Researcher: This site on a DUF433 domain-containing protein from Chloroflexota mixes exposed hydrophobic side chains with many lysines and arginines. How does a minibinder cover the greasy patches while accommodating all that positive charge?

The target is: MLSFKTPTLPLKTDSKGTIRVGGTRVRLDTVVYAFNQGYTAEEILSQFPALELADIYGVISYYLNNREAVDGYIRQQEKEAAQIKEQLESRPGYQAFRQRLHNMKTKRN

The starting binder is: NEEEEEIEGLTLEEIEAIEEILDDLFEYIVFEMEPEEGEPSAVELLDELLGAKSAKKVLRVARKMAKKIERVIYQ

Structure prediction before any mutation:
């Protein structure tokens, strides 16, 4: 008779609240995005070779059983990312620096 | 001070590389793990880049930024 126990979930939350897979730097979001685009676990492994295949399947299984919670987490991460992008692009000197680079490119035509 | 406002001397290749770094920087800042003790953050490097007064300084900072971005992408 096979005896079994629940496997350990391969997710850790860092100090900034970002959830990562299997002790790697690869985010939960990254695996979920790839899965939703139709990539297999093996294809995800080839793109992110630091992962373990068992961890990828564990993440997919967790996502399929916790869709609302994971989707909510990802949406919150995306909202925070959009705020940081706006703050980055609004920093004093950022737009002027981008314009200087652009101007140097057009002069070389 | 003639070095202020002067970053001319960058090649087209260098300019394009810096533009790519800036395009990718947002994702790095958002999802970066905490920097190791003694390492500048990506935001600190951006501020240093924006204040750079010479092409040599721009390139030095941009190389540091590129190295940080590559570490996050490829581990």

Modeller: It lays helix 2 along the target's I84, L88, F97 and L101, with support from its other helices, and offers acidic side chains to the target's R91, R98 and K105. Every structure and outcome here comes from computation rather than measurement.

Researcher: Take the binder's A52->Y. This loop alanine has no lasting contact with the target.

Modeller: The mutant ranks far lower, and no reliable complex is predicted. The contacts don't explain why.

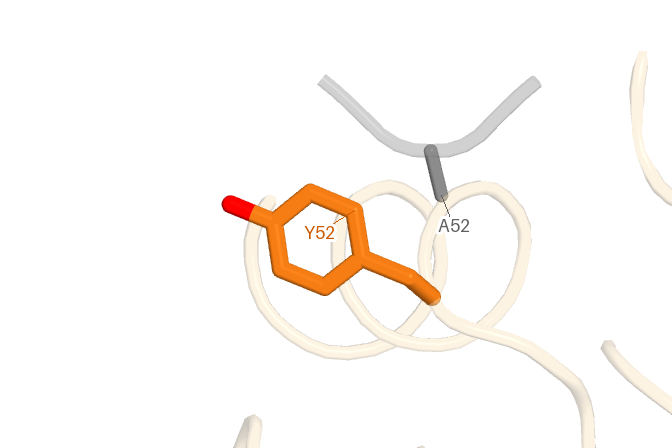
A52->Y on the earlier pose, with no target residue near enough to draw; close-ups show old side chains gray, new ones orange and target residues blue. Each close-up shows one of several predicted models, with close polar atoms joined by dashes; the description keeps to bonds found in a majority of the models.

Researcher: What about I29->V/V72->A? I29 rests against the target's I84 and L88, while V72 grazes its R25.

Modeller: The modelled interface improves, making this the baseline for the next comparison. Both smaller residues keep their partners, and the binder's L10 now reaches the target's M104 and R108. Trimming may let the binder settle better, though neither mutation can be credited alone.

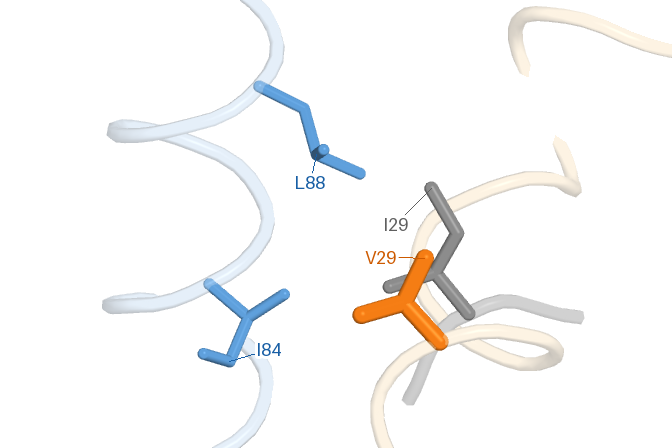
I29->V with target I84 and L88.

Researcher: And E16->F/L46->E? E16 brushes target K105, and L46 in helix 3 lies against target Y94.

Modeller: Predicted affinity falls. F16 finds no stable partner, and E46 trades the Y94 contact for a salt bridge with target R91. An exposed ion pair may be poor compensation for hydrophobic packing.

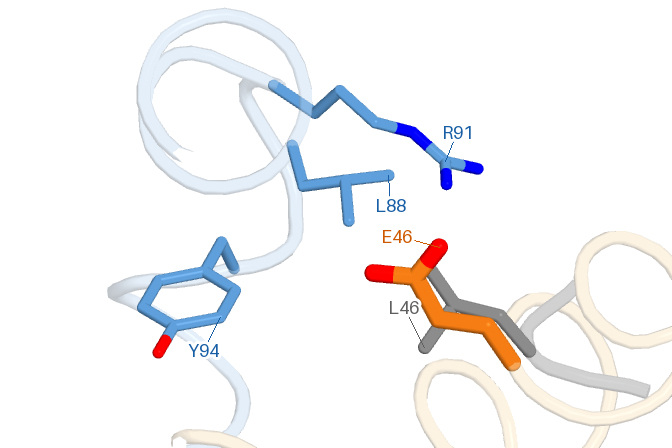
L46->E with target L88, R91 and Y94.

Researcher: How does V30->F/V43->Y fare? V30 sits against the target's A81 and I84, and V43 skims its L88 and R91.

Modeller: It ranks much lower, with no dependable binding arrangement. Either new ring could be crowding the interface.

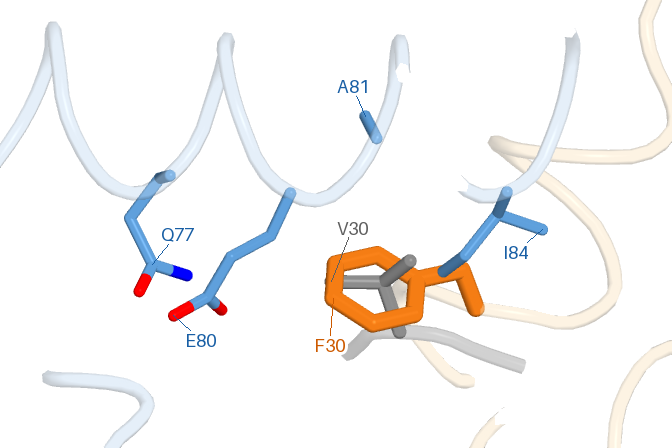
V30->F with target Q77, E80, A81 and I84.

Researcher: Suppose the pair is V30->F/R71->L. V30 has those same neighbours, and R71 lies near the like-charged target R25.

Modeller: This is also far inferior by the score, again without a credible complex. The shared phenylalanine suggests limited room at position 30, although it never appears alone.

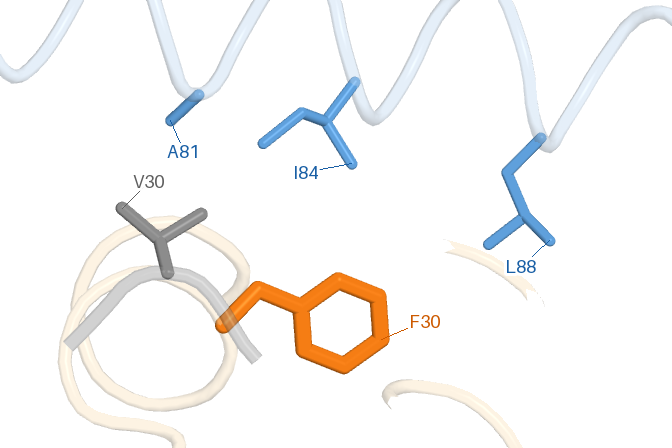
V30->F with target A81, I84 and L88.

Researcher: What does L12->W do? The leucine, in helix 2, leans on target K105.

Modeller: The mutant ranks far lower and cannot be placed on the target with any certainty. Tryptophan is probably too bulky for a spot where leucine can nestle along the lysine's carbon chain.

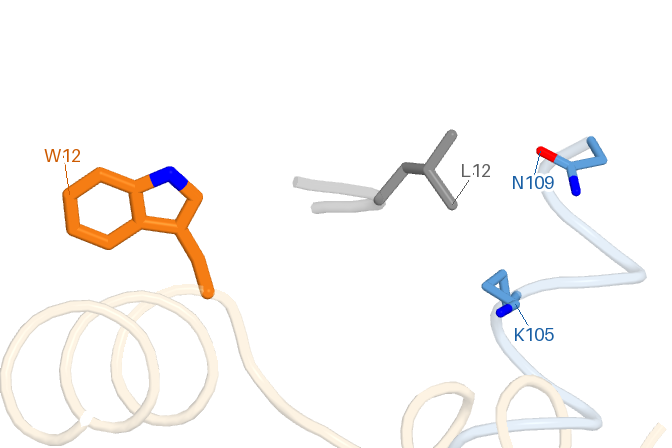
L12->W on the earlier pose, with target K105 and N109.

Researcher: Consider G9->W/Q75->L, both in loops. G9 grazes target R108, and Q75 makes a backbone-to-backbone hydrogen bond with target R25.

Modeller: The modelled interface deteriorates sharply, leaving no trustworthy arrangement. Leucine could make the same backbone bond, so losing glycine's flexibility is a plausible cause, but an unproven one.

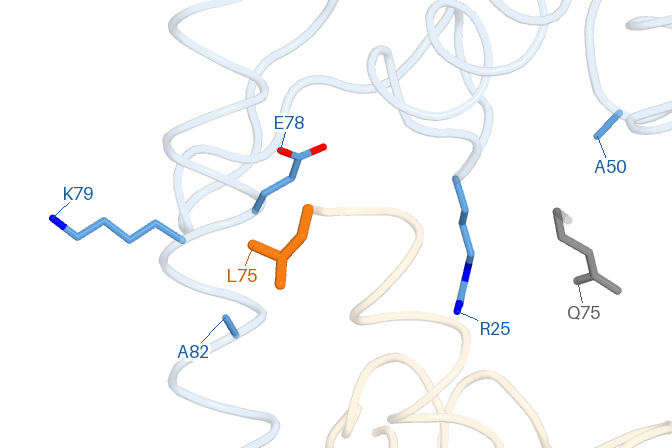
Q75->L on the earlier pose, with target R25, A50, E78, K79 and A82.

Researcher: What happens with F26->P? This helix 2 ring lies against target K85.

Modeller: Predicted affinity rises, and the mutant becomes the baseline. P26 contacts the target's I84, K85 and L88. The binder's V29 and V30 gain backbone hydrogen bonds to target K16, while giving up L88 and I84 respectively. Proline usually disrupts helices, but here its compact ring or a slight bend may reseat the helix end.

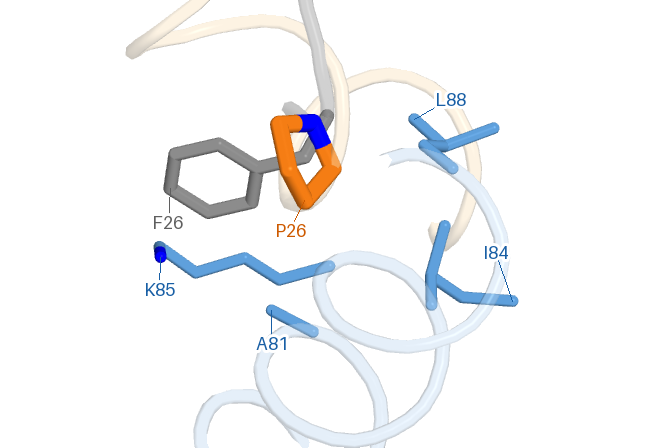
F26->P with target A81, I84, K85 and L88.

Researcher: And E16->D/M33->E? E16 now has no consistent partner, and the loop residue M33 lies along the target's R20 and R25.

Modeller: This mutant is predicted to bind more tightly, so both mutations carry forward. D16 forms a salt bridge with target K105, and E33 with target R20. Those pairings probably outweigh E33's closeness to the target's acidic D14 and a lost bridge from binder E8 to target K107.

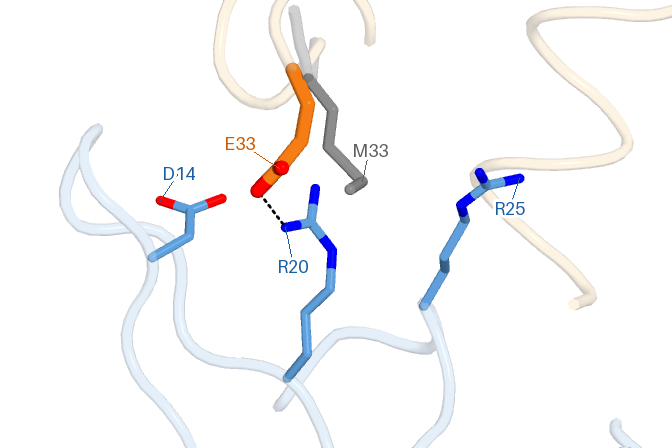
M33->E with target D14, R20 and R25.

Researcher: How about L25->A/F31->Y? L25 covers target L88. F31 contacts the target's T18 and R27, with a backbone hydrogen bond to its R20.

Modeller: Predicted affinity falls steeply. A25 hardly reaches L88, while Y31 keeps R20 and R27 but loses T18. Uncovering L88 seems the likely cost, though this pair alone cannot show that.

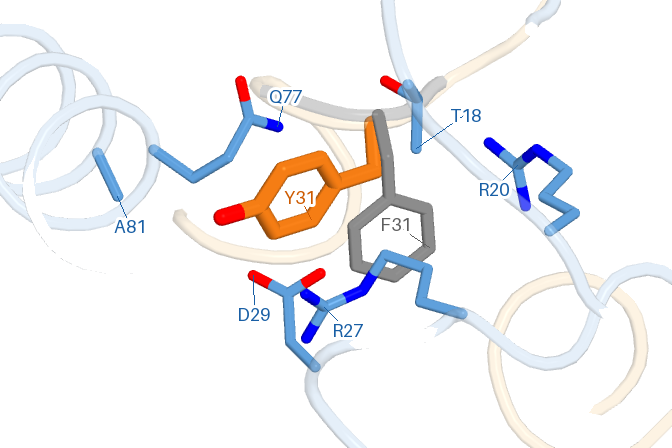
F31->Y with target T18, R20, R27, D29, Q77 and A81.

Researcher: What of E27->I? The binder's E27, in helix 2, lies along the target's R27 and forms a salt bridge with it.

Modeller: The mutant is predicted to bind more weakly. Isoleucine only brushes the target's R27 and A81, and binder V29 loses its bond to target K16. The arginine appears to favor a charged partner over a greasy one.

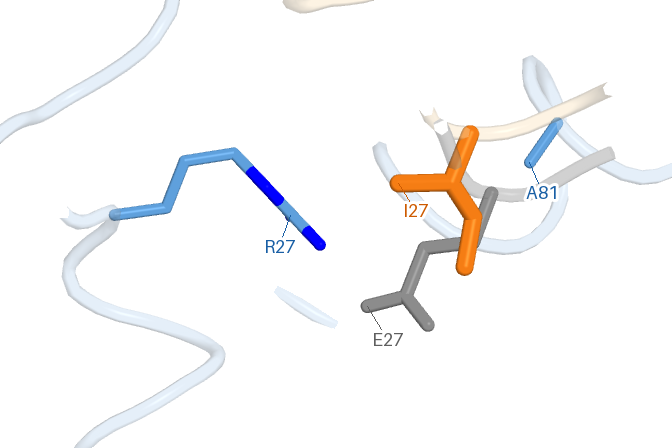
E27->I with target R27 and A81.

Researcher: Take E2->F/L10->E. E2 in helix 1 makes no regular contact, and L10 rests on target M104.

Modeller: Predicted affinity is essentially unchanged, and the baseline stays. F2 settles against the target's F97, R100 and M104, while E10 has no lasting partner. The gain and loss may cancel.

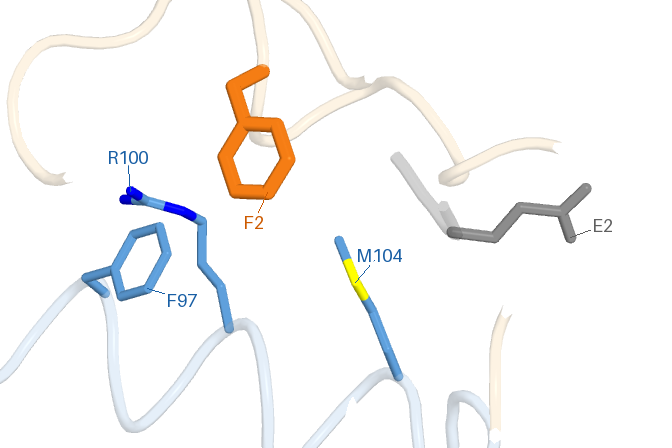
E2->F with target F97, R100 and M104, the old binder laid onto the new pose.

Researcher: And E19->D/V29->D? E19 pairs with target K105. V29 touches target I84 and bonds through its backbone to target K16.

Modeller: The modelled interface deteriorates greatly. D19 bridges to both R98 and K105 on the target, but D29 scarcely meets I84, and the K16 bonds from positions 29 and 30 disappear. Placing a charge beside hydrophobic I84 probably costs more than the added bridge returns.

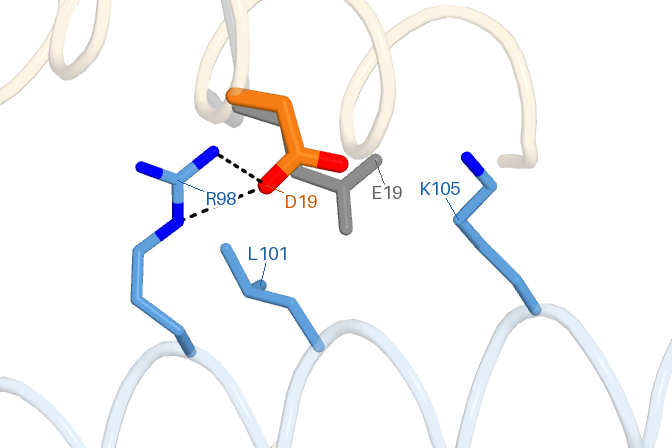
E19->D with target R98, L101 and K105.

Researcher: What about F31->Y/R71->E? F31 still meets the target's T18, R20 and R27, and R71 in helix 4 remains near its R25.

Modeller: It is superior by the score and becomes the baseline. Y31 keeps the phenylalanine's contacts, E71 lightly touches R25, and binder E8 regains target K107. Relief of charge repulsion is a reasonable explanation, though the hydroxyl may contribute. Tyrosine is evidently tolerated, which points to L25->A as the earlier liability.

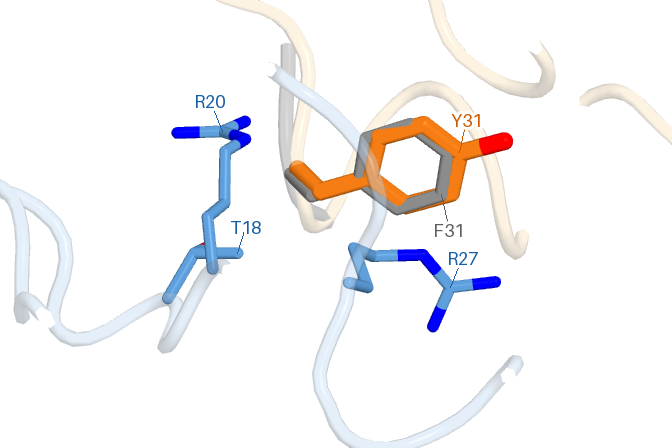
F31->Y with target T18, R20 and R27.

Researcher: How does L22->I/V43->S compare? L22 lies against the target's F97 and R98, and V43 skims its L88 and R91.

Modeller: It is predicted to bind much more weakly. I22 keeps both partners and adds target Y94, while S43 only grazes R91. Elsewhere, binder P26 loses target I84 and V29 loses target K16. Altered branching or the polar serine may shift how the helices sit.

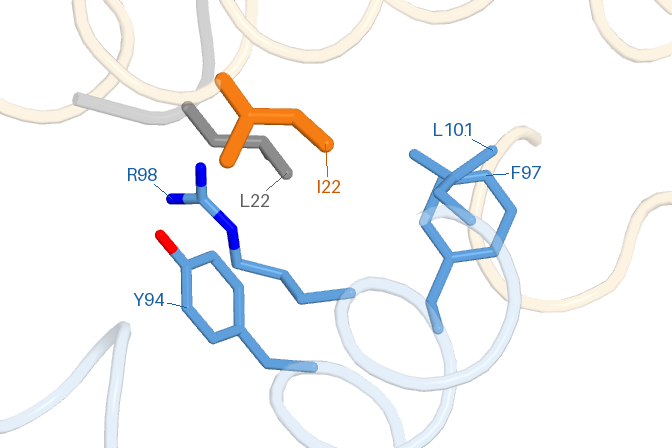
L22->I with target Y94, F97, R98 and L101.

Researcher: Consider L10->I/L49->F. L10 makes a backbone hydrogen bond to target R108, and L49 in helix 3 touches target F97.

Modeller: The mutant ranks far lower. Both contacts survive, but the binder's E8, V30 and L46 lose the target's K107, K16 and Y94 respectively. The local contacts leave the size of the drop unexplained.

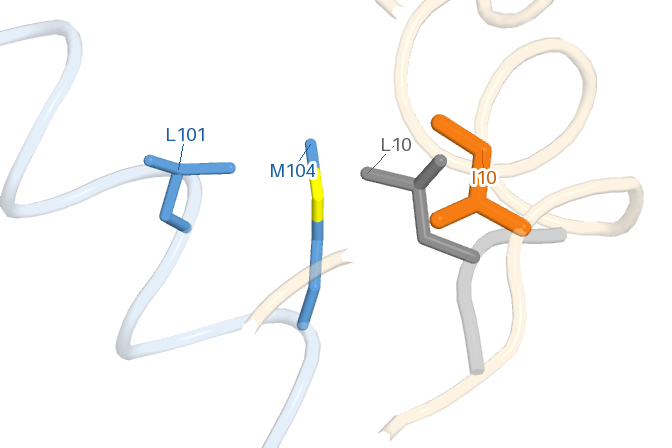
L10->I with target L101 and M104.

Researcher: And E27->D/L50->R? E27 pairs with target R27, and L50 spans the target's G93, Y94 and F97.

Modeller: Predicted affinity drops sharply. D27 switches to target K85, and R50 retains only G93. Aspartate may be too short to hold R27, while arginine abandons the aromatic patch and brings positive charge to a basic surface.

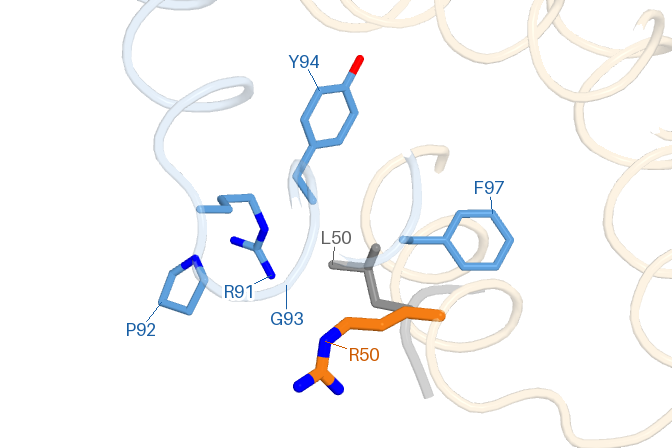
L50->R with target R91, P92, G93, Y94 and F97.

Researcher: What does P26->N/V58->L give? P26 meets the target's I84, K85 and L88, and V58 in helix 4 touches its F97.

Modeller: It is far inferior by the score. L58 keeps F97, but N26 holds only K85, as phenylalanine did, and binder V29 loses target K16. That fits a role for proline in seating this helix, though the larger leucine could also matter.

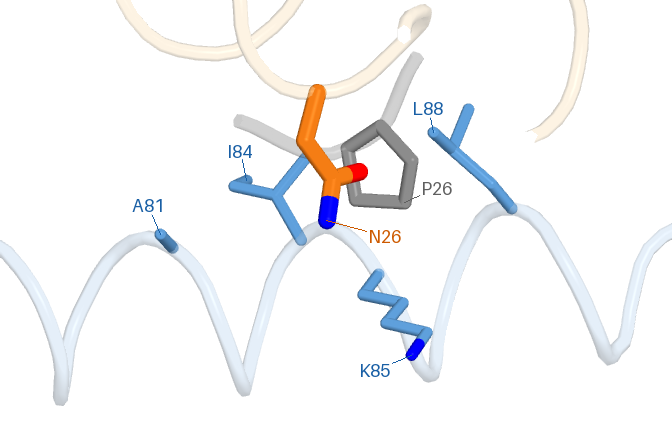
P26->N with target A81, I84, K85 and L88.

Researcher: Which design is best overall?

Modeller: The one carrying E16->D/F26->P/I29->V/F31->Y/M33->E/R71->E/V72->A. It ranks far higher than the start, and its interface is predicted with confidence.

Its sequence is: NEEEEEIEGLTLEEIDAIEEILDDLPEYVVYEEEPEEGEPSAVELLDELLGAKSAKKVLRVARKMAKKIEEAIYQ

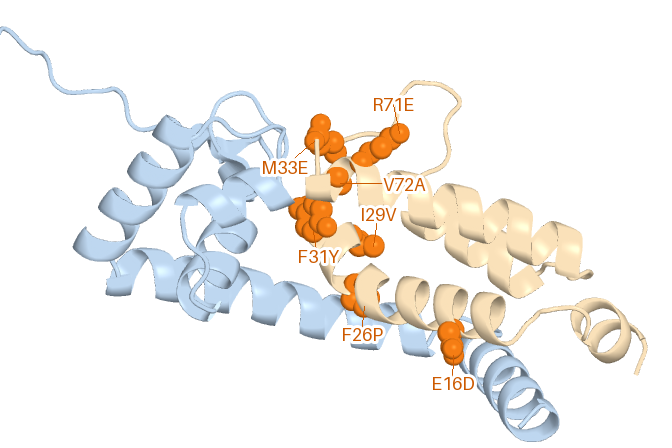
The final complex, with the target pale blue, the binder pale orange and side chains that differ from the start as orange spheres.

Researcher: So what does this target want from a binder?

Modeller: The predictions favor a closely fitted aliphatic core. The binder's I15, I18, L22, L46, L49 and L50 cover the target's Y94, F97 and L101, while L25 covers its L88. Near target I84, compact residues do best: proline at 26 and valines at 29 and 30, whose backbones bond to target K16. An aromatic ring at 31 suits the target's T18 and R27.

Around that core, they favor acids. The binder's D16 and E19 pair with target K105, D23 with R98, E27 with R27, E33 with R20 and R25, and D47 with R91. An acid also appears preferable to arginine at binder position 71.

They disfavor large rings at binder positions 12, 30 and 52, charges at 29, 46 and 50, shrinking L25, and replacing E27. Many of these lessons rest on paired mutations and remain tentative, but the pattern is to add charge at the rim while preserving the hydrophobic fit.